The target was an FeS cluster biogenesis domain-containing protein from Lactococcus.

Target sequence: MKITFDDKILAKVADFSDADLVLDFDNTIGENGRPVEGCSIGTNYRLIAINKGTVPESFDTVIDSNFAPLHFKKYGQMFLTKDMTLSEDSVRRVQLKESGEVIDSNVQILDYRQV

Starting minibinder: NDEELEELTDDERFEPLERLLEKIEKYKEAQRERRRNGLPPSPATEEIIESNIRLFLRGLRRIRKLIRSEESKRRAQRMLEEVERIRRQ

In silico complex, binder last:
Amino acid sequence: MKITFDDKILAKVADFSDADLVLDFDNTIGENGRPVEGCSIGTNYRLIAINKGTVPESFDTVIDSNFAPLHFKKYGQMFLTKDMTLSEDSVRRVQLKESGEVIDSNVQILDYRQV
Amino acid sequence: NDEELEELTDDERFEPLERLLEKIEKYKEAQRERRRNGLPPSPATEEIIESNIRLFLRGLRRIRKLIRSEESKRRAQRMLEEVERIRRQ
């Protein structure tokens, strides 16, 4: 599996080279970059930067990208495909797509690194 | 390729879809409540509903290629009919 970031997305994540990136769809990473109790299988995917070396064990698979590995929960794979793109549209929404089909039209990019 | 989905049990495949369906129903009820109060449907809520239906149908299409038992096939068909019923409401 691979997600290719367009130039606008690469610019948004450029500062995250010192982070680990997670792709979260069940809303289980809190604002402190740590797991929260319970889950809500999400309306939208979240691409989250967390402190390097702090990826929770439940994020047990990796999606390749043209920026950095994206840590992911295996059970969410049913919603994803082999080749995907992450891009920003003309109204500044972040879209996850495959072959022109939209998987998620409002992906959030979040910085949950701790100072 | 769907190799990671092949390692799941049928119950593990269906569970996320059932949770999505519950979420879709909840947001649809929120829109019906607005209608009962004389309000137009919330555009943000409508967008969430459509996004979740799209995700549900995508997941259902993927697992239908993998399920083999007649029980699981009937379960998948019932879930498809349920989401289509909810969409029309």

Every structure and binding effect here came from a prediction model, with nothing measured in a laboratory.

## Candidate 1

We began with R13E, K23A and R61L. On the binder, Arg13 grazed target Met78, Lys23 hydrogen-bonded to the backbone of target Ile41, and Arg61 formed a salt bridge with target Glu101. These substitutions left the binder about as potent in prediction as the template, our best design so far, which we kept. Both polar links disappeared, while binder Asn52 gained a backbone hydrogen bond to target Gly42, perhaps compensating.

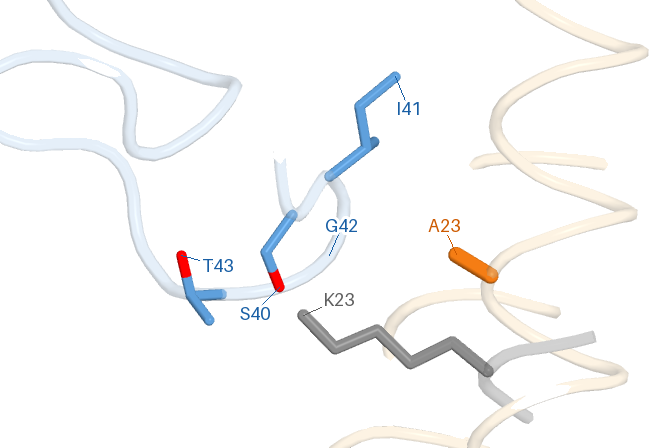
K23A beside target Ile41 and Gly42, with the old side chain gray, the new one orange and target residues blue. In every panel, a dashed line is a polar contact in that particular model; the text follows the consensus of the predictions, so the two can differ.

## Candidate 2

K23R came with R58Q. Lys23 had bonded to the target's Ile41 backbone, while Arg58, in helix 3, bonded to target Phe79's backbone, lay against Phe79 and Ile103, and paired with Glu98 and Glu101. Predicted binding dropped, and no reliable pose emerged. Neutral glutamine cannot form salt bridges, a plausible cost, though K23R may have contributed.

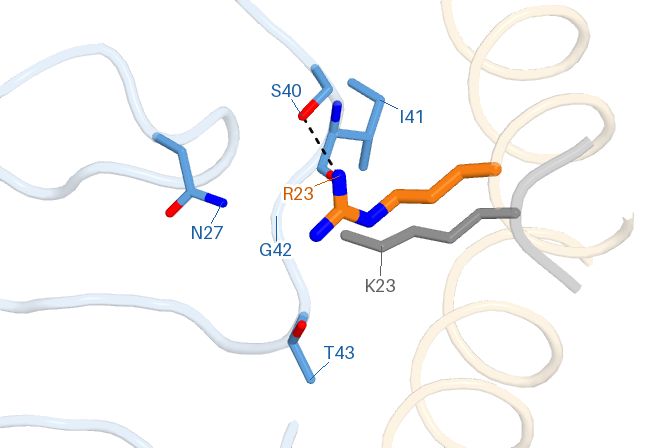
K23R near target Ser40, Ile41 and Thr43.

## Candidate 3

Next came P16G, E22N and E47R. Pro16, in helix 2, rested against target Tyr75, Met78 and Phe79; neither glutamate had a steady partner. This form was predicted to perform better and became the template. Gly16 only brushed Tyr75 and Phe79, and Asn22 and Arg47 remained unengaged. However, binder Arg19 now paired with target Asp26, and binder Lys23 and Tyr27 reached target Thr43. Removing the proline ring may have let the helix settle differently.

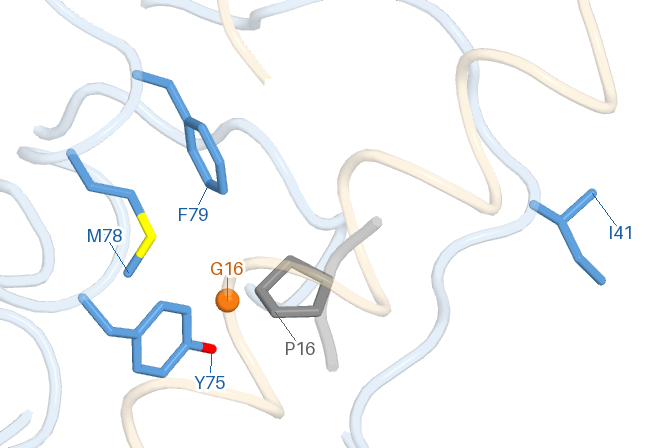
P16G facing target Tyr75, Met78 and Phe79.

## Candidate 4

G16Y and L17Y changed neighbors in helix 2. Gly16 sat lightly against target Tyr75 and Phe79, and Leu17 nestled against Met78 and Phe79. Computed affinity turned out far lower, with no dependable pose. Two added aromatic rings probably overcrowded this hydrophobic patch.

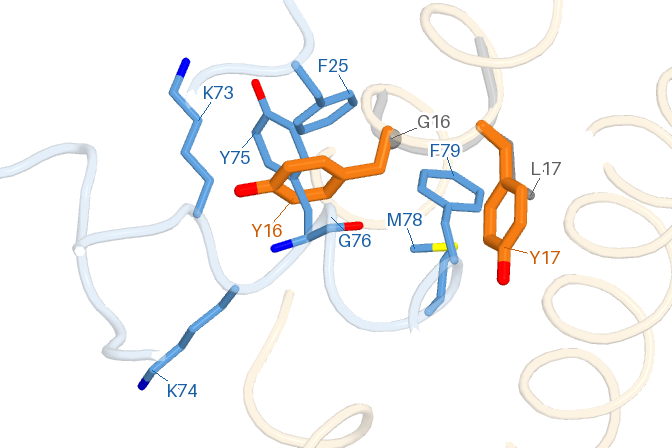
G16Y and L17Y overlaid on the template's pose, near target Tyr75, Met78 and Phe79.

## Candidate 5

Here we had E7D, L17R and R19K. Glu7 formed a salt bridge with target Lys74, Leu17 covered target Met78 and Phe79, and Arg19 made polar links to target Asp26 and Tyr75. The model rendered this binder far less potent and could not place it confidently. Burying a charge at position 17 was a likely problem, and the shorter aspartate and lysine may also have missed their partners.

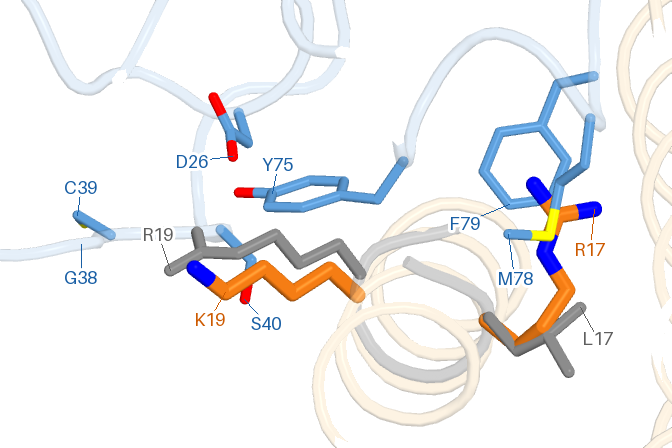
R19K and L17R overlaid on the template's pose, near target Asp26, Tyr75 and Met78.

## Candidate 6

G16V, L20Y and F56W all added bulk around target Phe79, which Leu20 pressed against and Gly16 and Phe56 just reached. Predicted binding fell sharply, and the pose became uncertain. There may have been too little room around that ring, though we could not blame any single substitution.

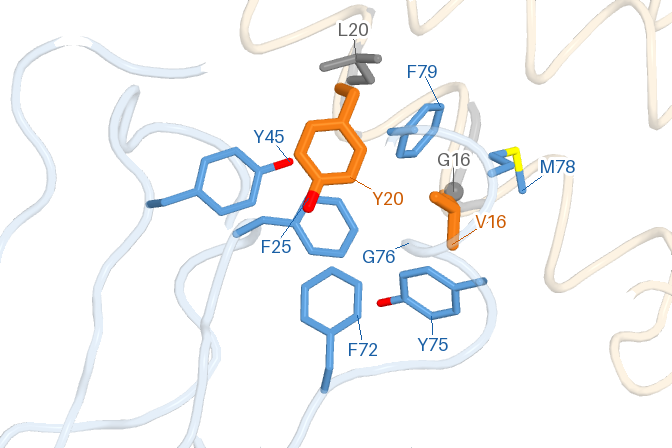
L20Y and G16V overlaid on the template's pose, near target Phe25, Tyr75 and Phe79.

## Candidate 7

G16Y returned, now with R19T. Gly16 skimmed target Tyr75 and Phe79, while Arg19 lay along target Asp26 and Tyr75 and bonded to both. This form performed far worse than the template in the model, yielding no trustworthy pose. Crowding at position 16 was again suspect, and threonine probably could not replace arginine's reach.

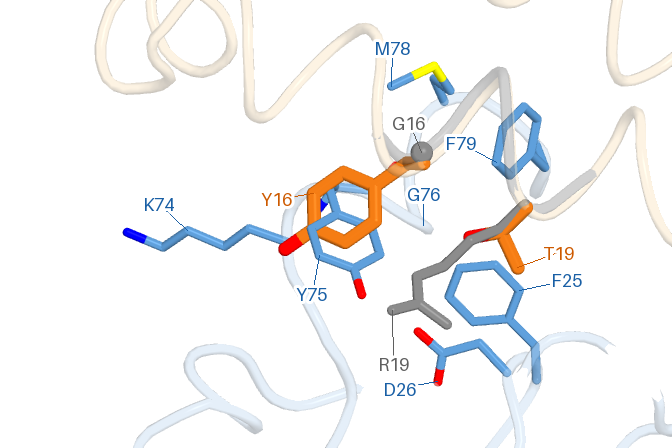
R19T and G16Y overlaid on the template's pose, near target Asp26, Tyr75 and Phe79.

## Candidate 8

R13Y, R19Q and K26N each removed a positive charge from helix 2. Arg13 grazed target Met78, Arg19 engaged target Asp26 and Tyr75, and Lys26 leaned on target Thr43. Predicted affinity came out lower, without a settled pose. Glutamine may have surrendered the salt bridge with nothing in exchange, while asparagine shortened the reach from position 26.

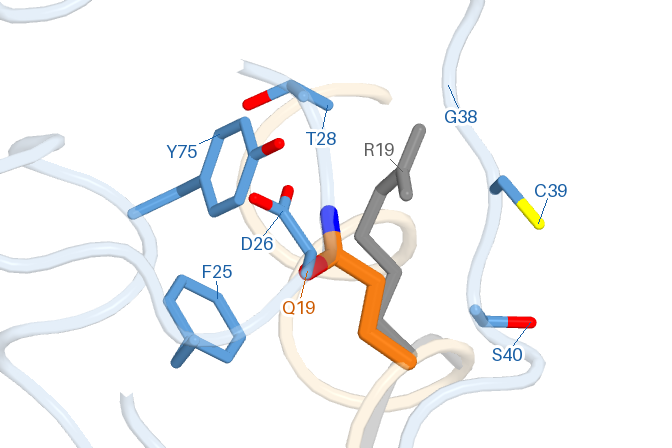
R19Q overlaid on the template's pose, near target Phe25, Asp26 and Tyr75.

## Candidate 9

In helix 3 we had R58V and R62M. Arg58 paired with target Glu98, and Arg62 hydrogen-bonded to the backbone of target Gln77 and Met78. The pair made the binder far less potent in prediction, with no credible pose. Hydrophobic side chains probably left those target oxygens without good partners.

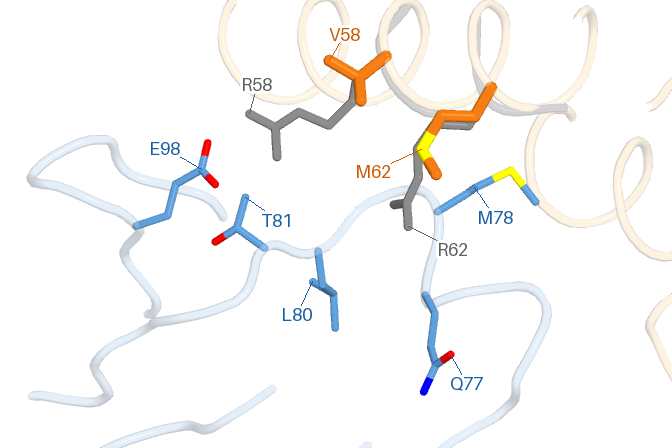
R62M and R58V overlaid on the template's pose, near target Gln77, Met78 and Glu98.

## Candidate 10

Then came E7Y, E12K and F56Y. Glu7, in helix 1, paired with target Lys74, while Glu12 and Phe56 lightly touched target Tyr75 and Phe79, respectively. Modelled binding dropped steeply, and the binder's placement was unreliable. Removing two acids and adding a lysine plausibly made this region less welcoming to target Lys74.

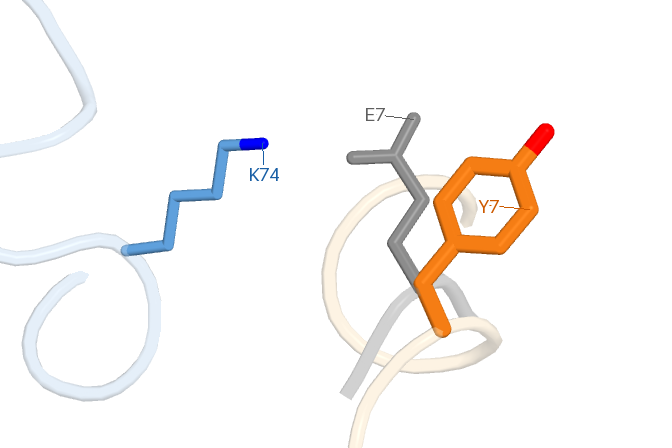
E7Y beside target Lys74.

## Candidate 11

This candidate combined E4L, L17Q and R19L. Glu4 hydrogen-bonded to target Gln77, Leu17 sat on target Met78 and Phe79, and Arg19 held target Asp26 and Tyr75. The form was predicted to perform worse than the template, and no convincing pose appeared. Polar glutamine probably suited the hydrophobic patch poorly, and neither new leucine could preserve its predecessor's polar bonds.

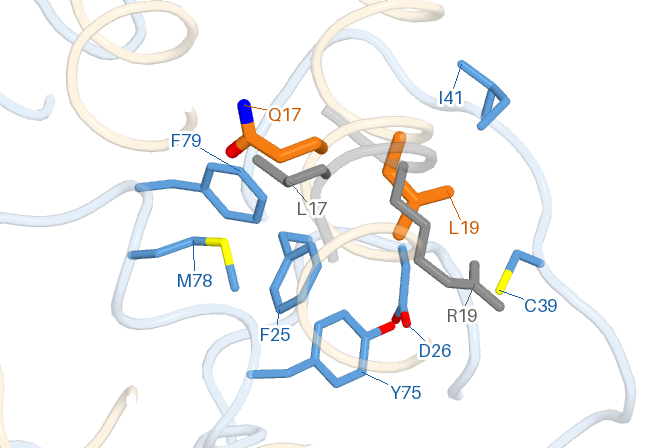
R19L and L17Q near target Asp26, Tyr75, Met78 and Phe79.

## Candidate 12

L20M came with R58S and G59N. Leu20 contacted target Phe79, Arg58 paired with target Glu98, and Gly59 lay just within reach of target Met78. Computed affinity turned out much lower, leaving the pose unresolved. Losing Arg58 was again a plausible cause, though the other substitutions could have disturbed packing around Met78 and Phe79.

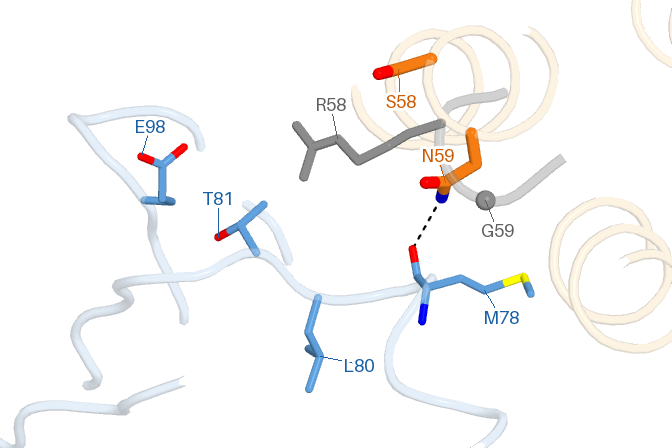
R58S and G59N near target Met78, Leu80 and Glu98.

## Candidate 13

E15R and R19I changed successive turns of helix 2. Both old residues lay against target Tyr75, with Arg19 also hydrogen-bonding to it and pairing with target Asp26. The substitutions rendered the binder far more potent in prediction, giving us a new template.

Arg15 kept the Tyr75 contact, and Ile19 settled against target Phe25, Asp26 and Tyr75. Binder Lys26 gained a hydrogen bond to target Ile41's backbone, and binder Ile48 reached target Val102. So the salt bridge was replaceable. Isoleucine's shape may have suited this aromatic surface, since the leucine and threonine candidates had fared poorly, but Arg15 could share the credit.

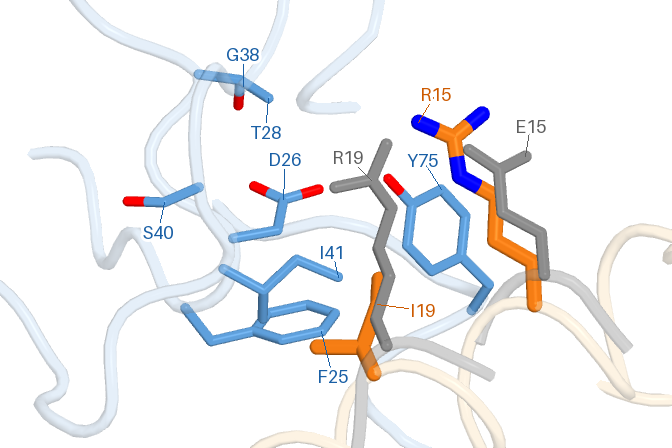
R19I and E15R near target Phe25, Asp26 and Tyr75.

## Candidate 14

We turned to K26A and A44D. Lys26 bonded to target Ile41's backbone and rested on Thr43; Ala44 had no steady contact. Predicted binding dropped. Ala26 only skimmed Thr43, and Asp44 grazed target Arg93. Losing lysine's reach and hydrogen bond offered the simplest explanation.

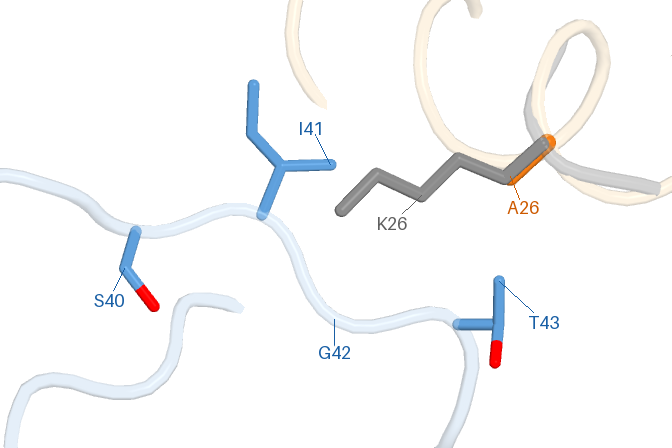
K26A beside target Ile41 and Thr43.

## Candidate 15

I19V, I48V and R62N all shortened side chains. Ile19 touched target Phe25, Asp26 and Tyr75, Ile48 touched target Val102, and Arg62 bonded to the backbone of target Met78 and Leu80. This form performed far worse than the template in the model. The pose shifted: Val19 retained only Asp26, Val48 lost its partner, and Asn62 kept the Met78 bond. The smaller valines probably left hydrophobic gaps.

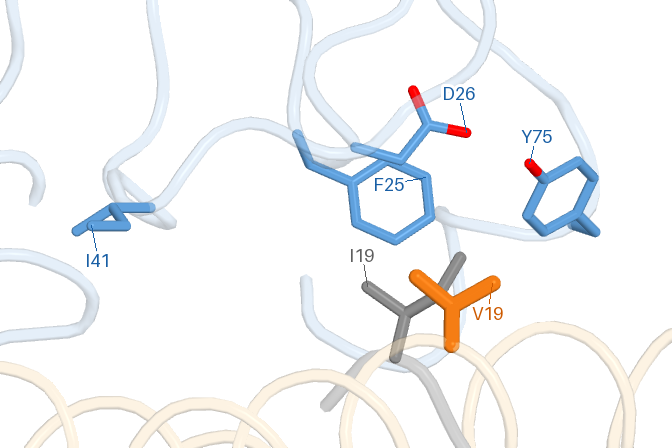
I19V near target Phe25, Asp26 and Tyr75.

## Candidate 16

R13I joined K23A and R62N. Arg13 brushed target Met78, Lys23 now lay against target Phe25 and bonded to its backbone, and Arg62 held the target backbone at Met78 and Leu80. Predicted affinity turned out higher, and this became the template.

The binder shifted, with Ala23 fitting against target Ile41 and Gly42, Asn62 bonding to Met78's backbone, and Ile13 still only brushing Met78. Binder Glu12 took over the salt bridge to target Lys74 from Glu7. Alanine may have allowed a closer approach, but K23A and R62N had each appeared before without a gain, so context apparently mattered.

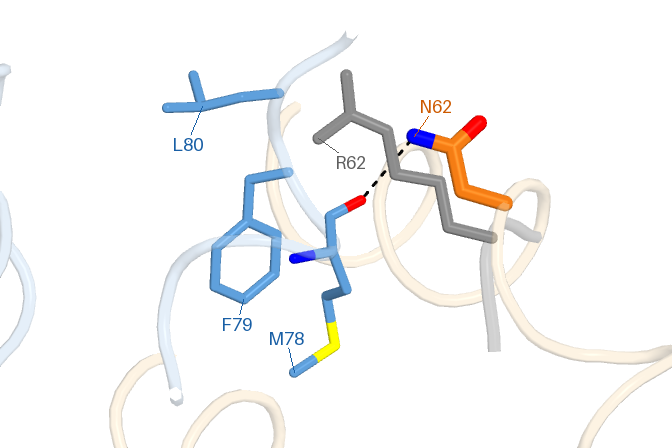
R62N near target Met78, Phe79 and Leu80, with the old binder overlaid on the new pose.

## Candidate 17

L20M and A44D came next. Leu20 spanned target Phe25 and Phe79, while Ala44 had no steady partner. The model rendered this binder far less potent. Met20 kept only Phe79, Asp44 remained unengaged, and binder Glu12 and Leu55 lost target Lys74 and Tyr45, respectively. Branched leucine probably filled the space by the two rings better than flexible methionine.

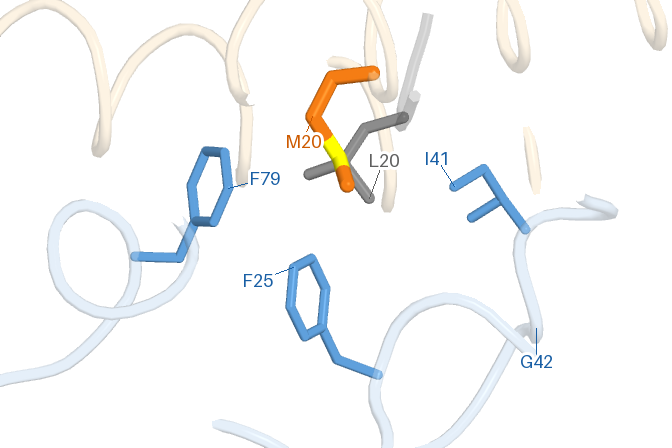
L20M near target Phe25 and Phe79.

## Candidate 18

Here the substitutions were E6K, A44D and I63V. Only Ile63 had a steady target contact, with Met78. Predicted binding stayed about level, and we kept the template. Val63 still reached Met78, and the other two stayed out of contact. A44D thus looked tolerable, pointing to K26A and L20M as the likelier causes of the earlier losses.

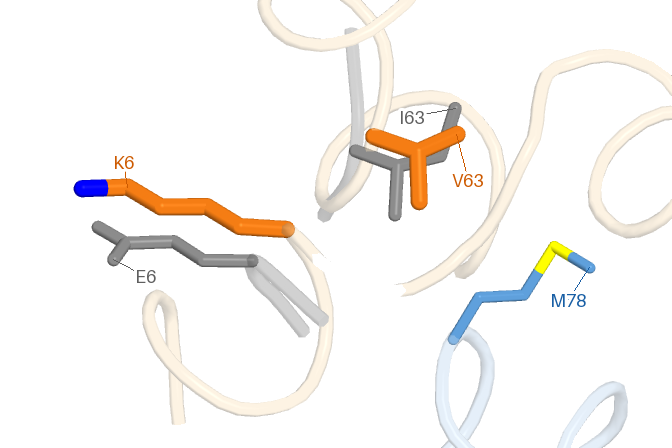
I63V and E6K, shown with target Met78.

## Candidate 19

E12R was paired with K26N. Glu12 formed the salt bridge with target Lys74, and Lys26 rested on target Ile41. This form was predicted to perform far worse than the template. Arg12 merely grazed target Asp60, Asn26 lost contact, and the shifted pose drew binder Arg15 and Ile19 away from target Tyr75. Repulsion from Lys74 and the shorter side chain at position 26 may both have loosened helix 2.

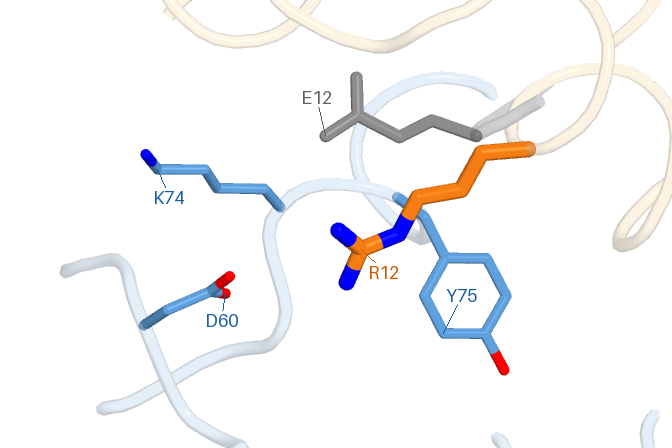
E12R near target Asp60, Lys74 and Tyr75.

## What the target wanted

The best design was candidate 16, which carried R13I, E15R, P16G, R19I, E22N, K23A, E47R and R62N. It had a confidently modelled interface and was predicted to bind far better than the starting design.

Final sequence: NDEELEELTDDEIFRGLEILLNAIEKYKEAQRERRRNGLPPSPATERIIESNIRLFLRGLRNIRKLIRSEESKRRAQRMLEEVERIRRQ

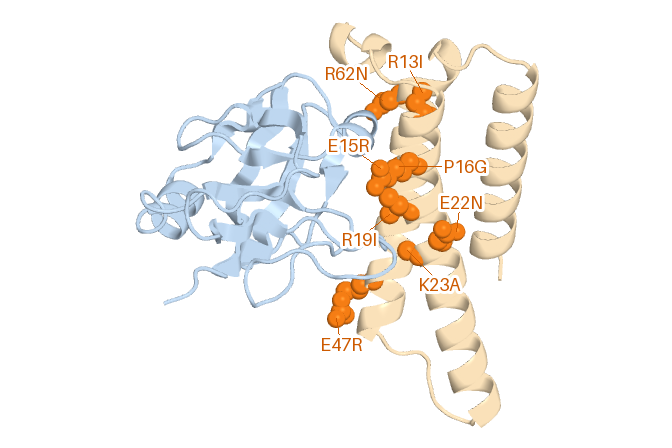
The whole final complex, with the target pale blue, the binder pale orange and the substituted side chains as orange spheres.

The predictions favored closely fitted hydrophobic side chains at the center. Binder Leu5, Leu17 and Ile63 covered target Met78, with valine tolerated at 63. Binder Leu20 met target Phe25 and Phe79, Leu55 met Tyr45 and Phe79, and Ile19 lay between Tyr75 and Ile41. The favored combination also had small residues at binder positions 16 and 23.

Around that center, the predictions favored an acid on the binder facing target Lys74, finally Glu12, and a long lysine at binder position 26 reaching target Ile41. Binder Arg58 served target Glu98, Glu101 and the Phe79 backbone, while position 62 offered a hydrogen-bond donor to the target's Met78 backbone.

The predictions argued against bulk at binder position 16, polar or aromatic replacements for Leu17, methionine or tyrosine at 20, trimming Ile19 or Lys26, a positive charge at 12, and removing Arg58. Because the substitutions came in groups, each of these preferences remained an inference.